Substitutions in a minibinder designed against Euzebya sulfite oxidase

The binder covered a largely loop-built surface of Euzebya sulfite oxidase, rich in aromatic side chains and including a lysine on a strand. Every structure and binding outcome described here came from computation rather than experiment.

Target sequence, possibly a single domain: MSSPNAHRLPPGQYEARGWPVLHFGAPPAVDAATWTVTASGAIEHPTTWTLEQFRALPRTTLTADFHCVTKFSVFDNEWHGVAARTVFAELQPTAEASHVMLHGAEGYTTNVPLDAMLDDDVLFAWRRNGEDLTVEHGWPLRLILPKRYAWKSAKWLSGIEVMAGDRRGFWEERGYHNDASPFTEERYSYQEG

Starting binder, 63 residues: QPFQDPMDRFMLAMMGRGDIDLEELLKELEELLKSGKYPKEHLEIRIEMVKEQMEKEEEEEQQ

This is the structural model for those sequences.
């Protein structure tokens, strides 16, 4: 008997039971009272938000799917956070802005085209399905980028660097695809043409 | 079965899955390097990361 969600699976994926925890290295020490998010680079309004200030931006809730390059997918996640469009409207990217490097507090990085960050299903979230994220899933703040493999959904977000060109992040430098679309099965850098 | 691909097992191992046999994974990555199927430098980086993780686990066992 096929899964009721089988038609929703990107190539080579299977539906997970639950939501597996994956992270490179140990999670960082998290102190919400001192947490900051710093935005820099090709923007008119560089800023540093406290966590409280960031979460006070206009909030949204949306449902989206989660696809990991290690082949599991989790459907119908109700994410709560701040839409990426809201954040970039505050920052005002300059005319030369083309890409964004997301920085995790533990030193993780991943790069995303600016136009992909502005999609209507992209947000910086701290709640899933009515509950706060656990630290191992990215509390106090993580990127949700549903149309890309999950390594681009950076956990423990501390920096948003807007770039005037592309620069590869952690996994992208280590043989994983720069664009990372599950729907065209963009897993590895050798596929880039 | 999920996770038969050494590239998937590589990412899982580096992301903290302790049930991945690193010696077996290293051998598989070295075979892929010999095959020429993947860019050489991409596999060399992964092989180095696996070796570093194996060294880390040996140090922890000695404590």
């Amino acid at each position: 008997m096929s899964s009721p969600n089988a038609h929703r699976l990107p190539p080579g994926q299977y539906e997970a039971r639950g939501w597996p925890v994956l992270h490179f290295g140990a999670p960082p020490a998290v102190d919400a009272a001192t947490w900051t998010v710093t935005a820099s680079g090709a923007i008119e309004h560089p800023t540093t938000w406290t966590l409280e200030q960031f979460r006070a931006l206009p909030r949204t809730t949306l449902t989206a799917d989660f696809h990991c390059v290690t082949k599991f997918s989790v459907f119908d996640n109700e994410w709560h956070g701040v839409a990426a469009r809201t954040v970039f409207a505050e920052l005002q990217p300059t005319a030369e802005a083309s890409h964004v490097m997301l920085h995790g507090a533990e030193g993780y990085t991943t790069n995303v085209p600016l136009d992909a960050m502005l999609d209507d299903d992209v947000l910086f979230a701290w709640r899933r399905n009515g509950e706060d994220l656990t630290v191992e899933h990215g509390w106090p703040l993580r990127l949700i980028l549903p149309k890309r493999y999950a390594w681009k959904s950076a956990k423990w977000l501390s920096g948003i660097e807007v770039m005037a060109g592309d620069r590869r992040g952690f996994w992208e430098e280590r043989g994983y695809h720069n664009d990372a679309s599950p729907f065209t099965e963009e897993r590895y850098s050798y596929q880039e043409g | 079965q999920p996770f038969q691909d050494p590239m998937d097992r590589f990412m899982l191992a580096m992301m903290g899955r302790g049930d991945i046999d690193l010696e077996e994974l290293l051998k598989e990555l070295e075979e892929l390097l010999k095959s020429g199927k993947y860019p050489k430098e991409h596999l060399e980086i992964r092989i180095e990361m696996v070796k570093e993780q194996m060294e880390k686990e040996e140090e922890e066992e000695q404590q």

Initially, the binder's first helix lay across target L22, H23, F24, V69, T70, W171, Y176 and Y188, with binder D8 forming a salt bridge to target K71. Its third helix and the preceding loop met target R174 to Y176, S189 and Y190. Each candidate was made from the best design so far and compared with it.

The first candidate combined R17N, D19S and H42Y. Binder loop residues R17 and D19 had no steady contacts, while H42, in the third helix, touched target G175 and hydrogen-bonded to S189. Of the two designs, the variant was by far the better predicted binder, and all three substitutions were carried forward. N17 met target F24, S19 stayed free, and Y42 lay against target S189 and Y190, although the first helix lost hydrogen bonds to target Y176 and Y188. Pairing tyrosine rings may have helped, but no substitution was isolated.

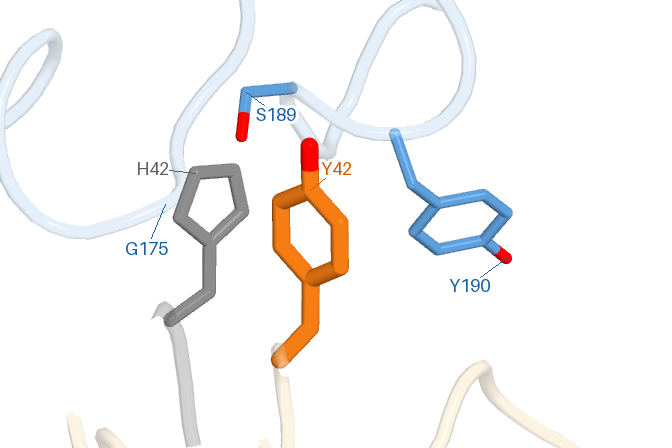
H42Y near target G175, S189 and Y190, with the old side chain gray, the new one orange and target residues blue. Only one of the repeated predictions is pictured each time, with dashes for its possible hydrogen bonds; a bond that most other predictions lack is treated as absent in the text.

F3M, Y38I and P39E altered binder loops, where F3 had rested on target L22 and T70, Y38 on Y188 and Y190, and P39 on Y190. Predicted recognition of the target was much poorer than in the best design so far. The variant could not be placed reliably, perhaps because rings had been removed at both ends of the interface.

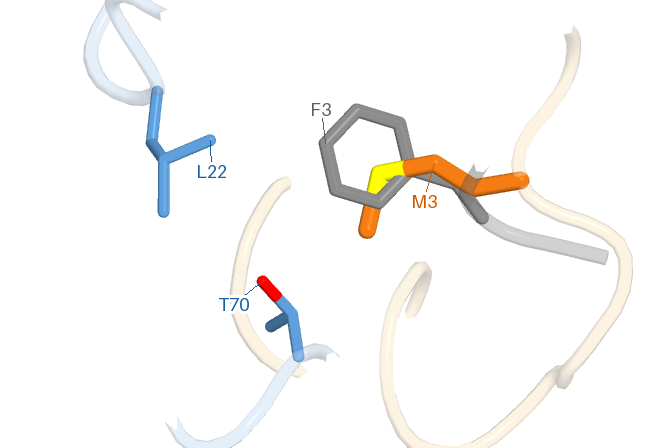
F3M, overlaid on the earlier design's pose, with target L22 and T70.

The next candidate carried F3S, L12F and R46N. Binder F3 and L12 shared target L22, while R46, in the third helix, hydrogen-bonded to the target G175 backbone. In the model, this looked like a large step backward, with no dependable binding position. Serine offers little nonpolar surface and asparagine lacks arginine's reach, though either effect was only a possibility.

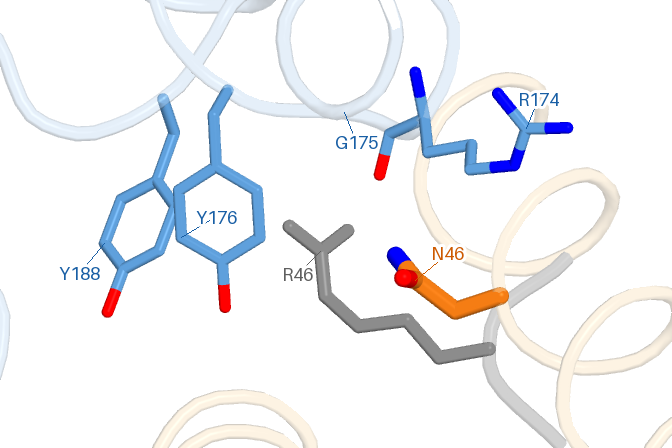
R46N with target R174, G175, Y176 and Y188.

D5N changed a binder loop residue that by then formed a salt bridge with target K71. As a result, predicted affinity fell sharply, and the binder's placement became uncertain. Asparagine keeps nearly the shape of aspartate without its charge, suggesting that the negative charge mattered beside this lysine.

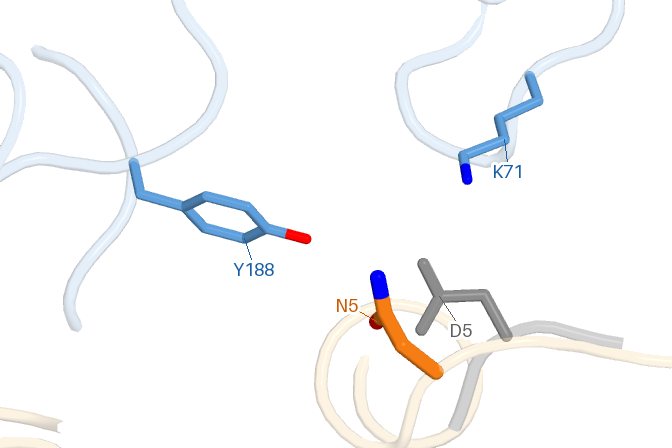
D5N with target K71 and Y188.

F10L, N17L and R46I came together. Binder F10, in the first helix, grazed target W171 and Y176, N17 touched F24, and R46 bonded to the G175 backbone. Of the two designs, the best so far was predicted to bind much better. No trustworthy complex emerged. Isoleucine cannot make arginine's side-chain hydrogen bond, one possible cause among the three changes.

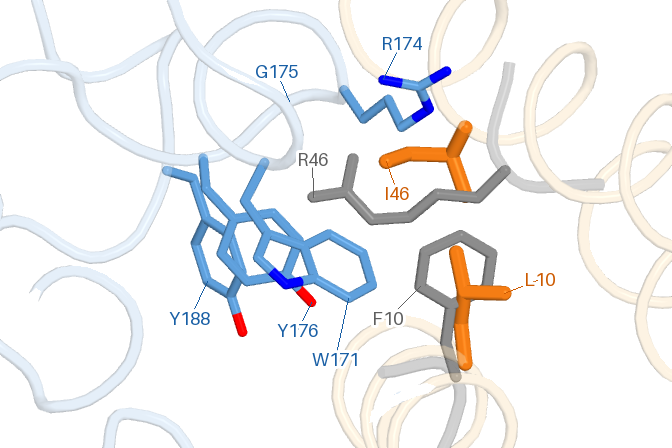
R46I and F10L with target W171, R174, G175, Y176 and Y188.

In the M7E, L12Y and Y42K candidate, the replaced binder residues had contacted target Y188, L22 and the S189–Y190 pair, respectively. Computed recognition was far weaker, and no clear binding mode remained. Charged groups at positions 7 and 42 may have suited the target's tyrosine rings poorly, or the bulkier residue 12 may have interfered.

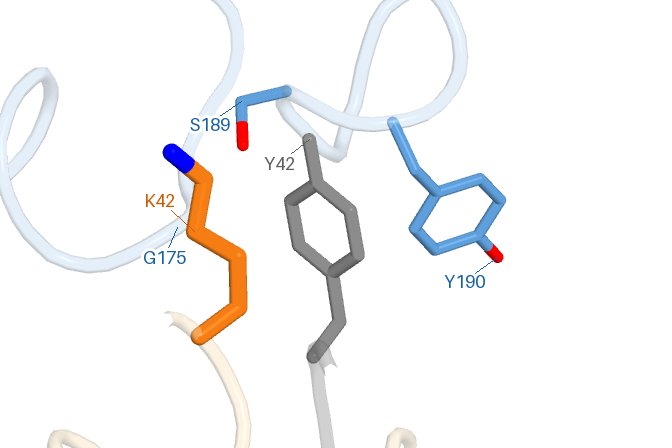
Y42K with target G175, S189 and Y190.

M7V, F10V and M14L all lay in the binder's first helix, where M7 met target Y188, F10 brushed W171 and Y176, and M14 rested on W171. This looked like a major predicted setback, leaving the binder without a reliable position. The replacements stayed nonpolar, so lost reach or valine's weaker helix preference were plausible explanations.

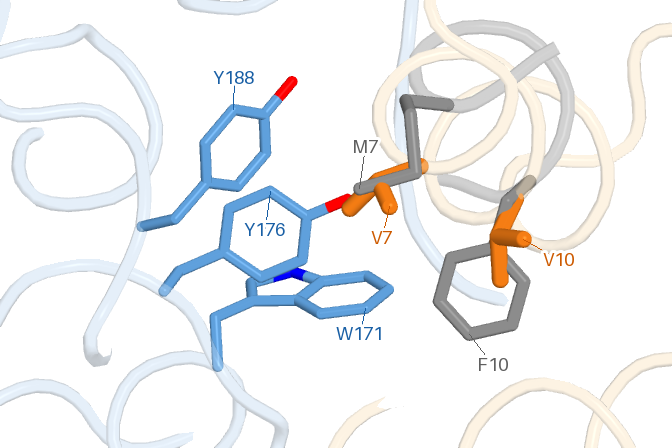
M7V and F10V with target W171, Y176 and Y188.

F10W, Y42K and R46Y replaced the binder's light contact with target W171 and Y176, its ring against S189 and Y190, and its hydrogen bond to G175. Expected affinity dropped steeply, and the complex was not modelled convincingly. Two changes fell a turn apart in the third helix and might together have loosened its hold.

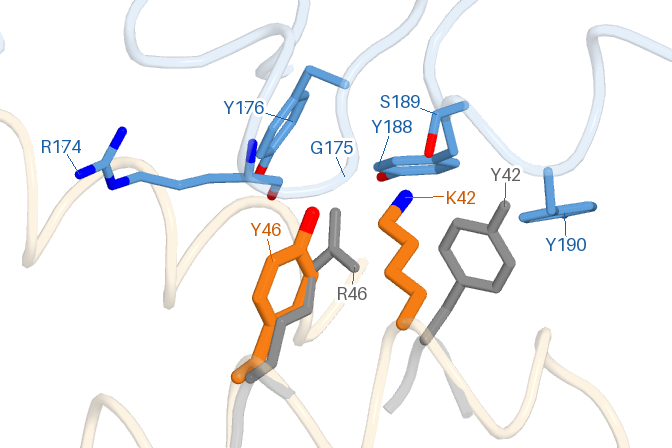
R46Y and Y42K, overlaid on the earlier design's pose, with target R174 to Y176 and Y188 to Y190.

Another candidate combined M7S, Y38N and R46V. Binder M7 and Y38 both leaned on target Y188, Y38 also reached Y190, and R46 bonded to G175. The best design so far was the stronger predicted binder by a wide margin. The variant had no credible placement, possibly because all three side chains were shorter and left this region poorly covered.

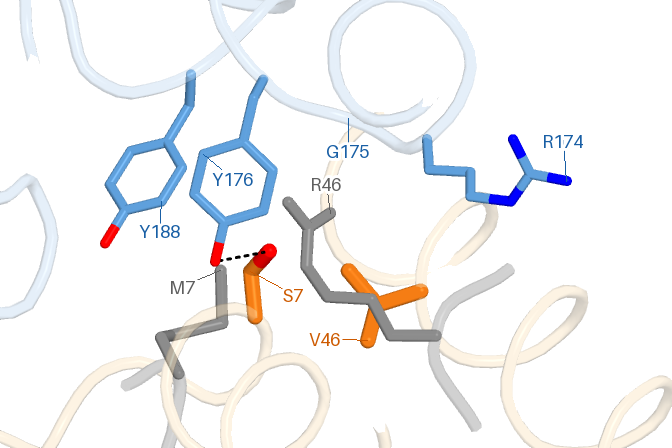
M7S and R46V with target R174, G175, Y176 and Y188.

F10G, G16V and S19Y changed binder residues with little direct involvement: F10 grazed target W171 and Y176, G16 grazed F24 and G25, and S19 had no steady partner. Predicted recognition was much worse, with no well-defined complex. The old contacts did not explain this; adding glycine to a helix and removing it from a loop may have strained the binder itself.

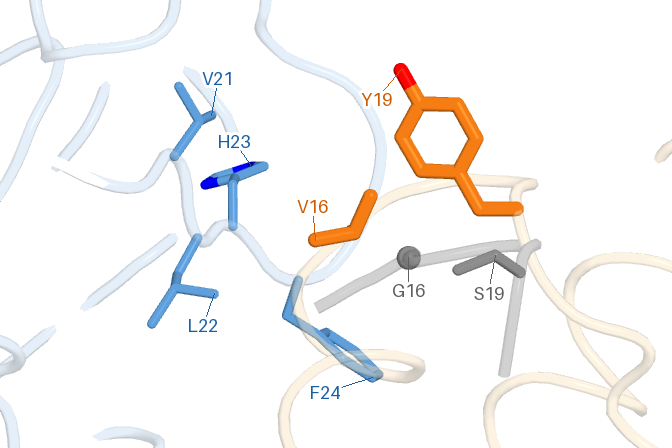
S19Y and G16V with target V21, L22, H23 and F24.

F10V was then tried alone, shrinking the binder ring that skimmed target W171 and Y176. The prediction looked like a wash, and the substitution was not kept. V10 made no steady contact, while binder Y42 traded target S189 for G175 and Y188, hydrogen-bonding to the G175 backbone. The ring seemed dispensable, pointing to M7V, M14L or the combination in the earlier candidate containing F10V.

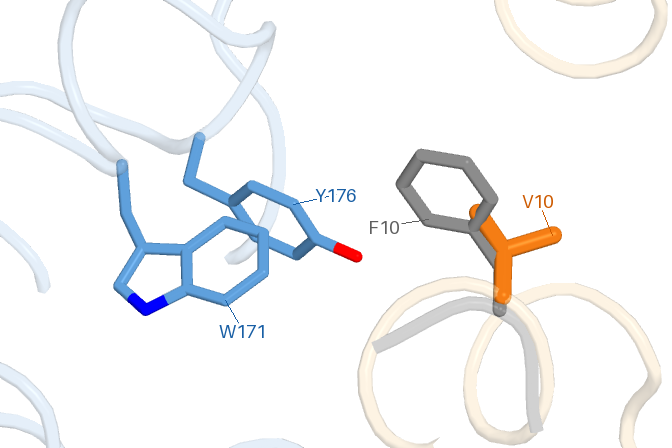
F10V with target W171 and Y176.

M11S replaced a first-helix methionine of the binder that lay among target V69, T70, W171 and Y176. Predicted affinity decreased as a result. S11 hydrogen-bonded to target Y176 and Y188 but no longer reached the other three residues; binder F3 also lost its contacts, and D5 its salt bridge. The new hydrogen bonds apparently could not make up for the lost nonpolar packing.

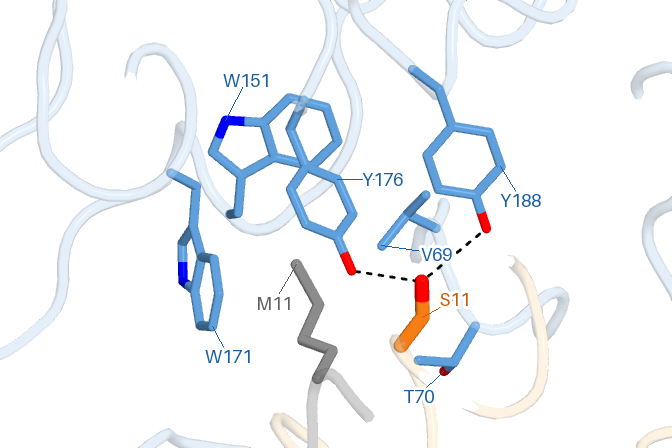
M11S with target V69, T70, W151, W171, Y176 and Y188.

N17M changed the binder loop residue that touched target F24. Of the two designs, the best so far was expected to bind better. M17 contacted target H23 instead, and binder Y42 gained contact with G175. A small polar residue may have suited this loop better, although the contacts offered no clear reason.

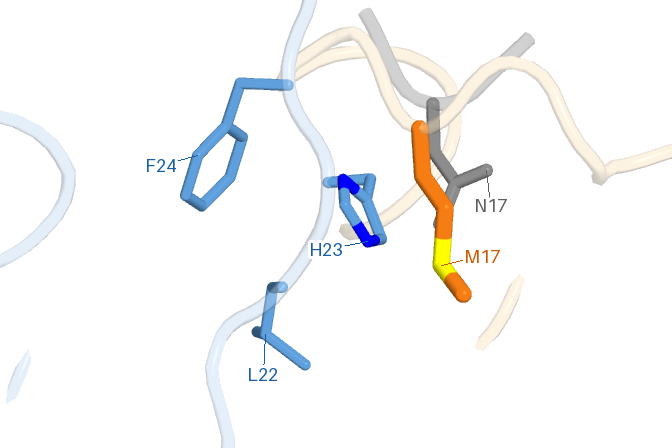
N17M with target L22, H23 and F24.

L12W, Y38K and P39M were introduced where binder L12 had met target L22, Y38 had met Y188 and Y190, and P39 had met Y190. Modelled recognition was far poorer, and the binding position was unresolved. Tryptophan might have crowded target L22, or the altered loop might have lost its fit against the tyrosines.

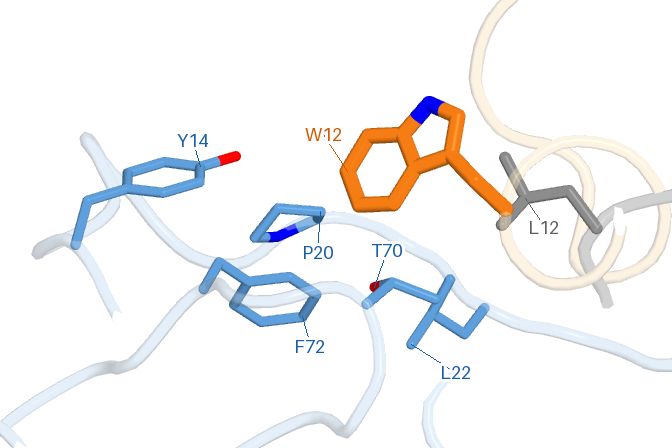
L12W with target Y14, P20, L22, T70 and F72.

I45K changed a third-helix residue of the binder that at this stage had no steady target contact. It looked like a large predicted improvement and was carried forward. K45 also made no steady contact, while binder Y42 left target S189 for G175 and Y188, hydrogen-bonding to the G175 backbone. The same shift had accompanied F10V without benefit, so the contacts did not explain the gain. Lysine may simply have suited an exposed helical position.

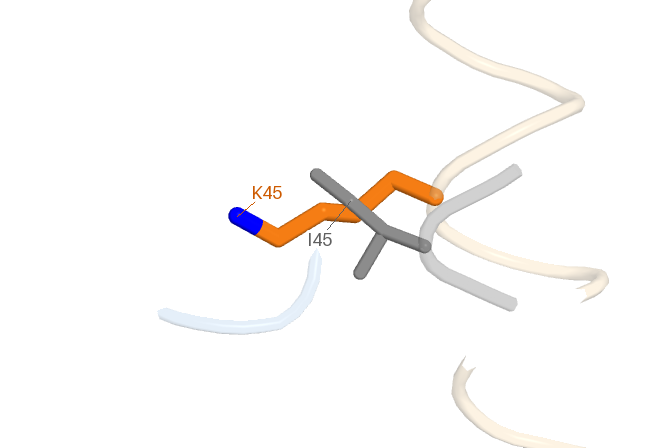
I45K, with no target residue close enough to be drawn.

M7P replaced the methionine that lay against target Y188 near the start of the binder's first helix. Computed affinity fell greatly, and no reliable arrangement was found. Proline restricts the backbone and lacks methionine's reach. Lost packing on Y188 was consistent with the earlier candidates carrying glutamate, valine or serine here.

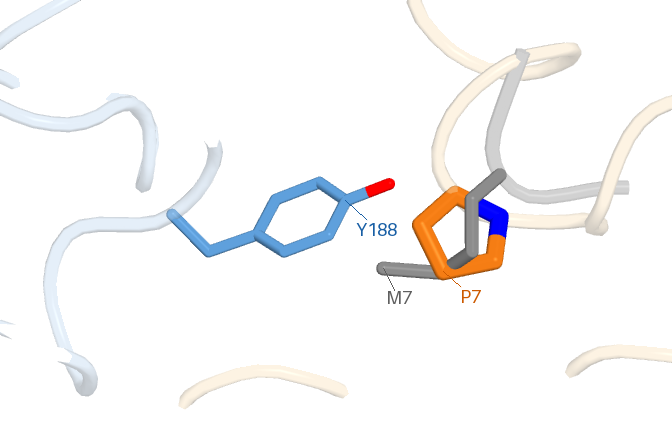
M7P with target Y188.

F3E, M11R and R46Q came together. Binder F3 had rested on target L22 and T70, M11 on V69, T70, W171 and Y176, and R46 now packed against and hydrogen-bonded to Y176. The best design so far was much the better predicted binder. The variant shifted position: E3 made a backbone hydrogen bond to target Y190, R11 touched W171 and Y176 and bonded to the R174 backbone, and Q46 only grazed R174 and G175. The binder's D5 salt bridge and M7 contact disappeared. Placing charges at two nonpolar contacts plausibly contributed.

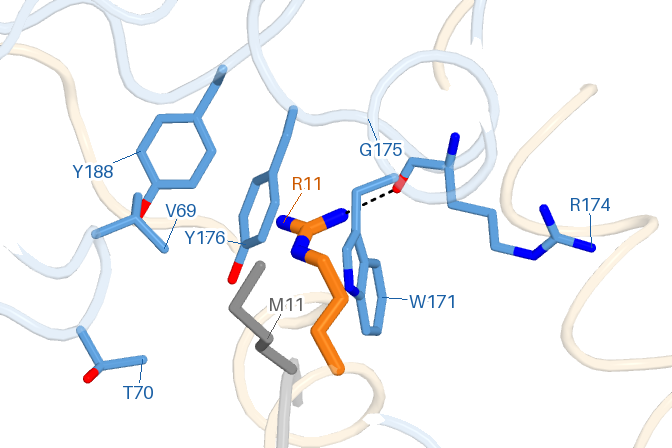
M11R with target V69, T70, W171, R174, G175, Y176 and Y188.

The best design overall carried R17N, D19S, H42Y and I45K. It had a confidently modelled interface and was predicted to bind far better than the starting design.

Final binder: QPFQDPMDRFMLAMMGNGSIDLEELLKELEELLKSGKYPKEYLEKRIEMVKEQMEKEEEEEQQ

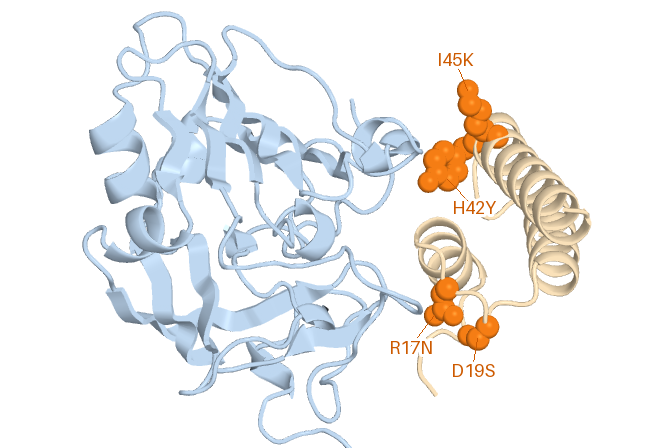
The final complex, with the target pale blue, the binder pale orange and side chains differing from the start as orange spheres.

The predictions favored a nonpolar first helix on the binder, with long, flexible methionines at position 11, among target V69, T70, W171 and Y176, and at position 7, against Y188. Binder F3, L12, M14 and M15 extended this cover over target L22, H23, T70 and W171. Beside target K71, negative charge was favored at binder position 5, with D8 supplying another salt bridge.

At the other end, the favored design set binder Y38, P39 and Y42 against target Y188 and Y190, with Y42 and R46 hydrogen-bonding to G175 and Y176 and M49 resting on R174. Support for these residues, as for F3, L12, M14 and M15, came only from modelled contacts or combined substitutions. Lysine was preferred to isoleucine at binder position 45 and asparagine to methionine at 17, while position 10 tolerated valine. The predictions argued against neutralizing binder D5, putting proline at 7 or trading the packing of M11 for a small polar group and, less directly, against removing the contacting aromatic rings or R46.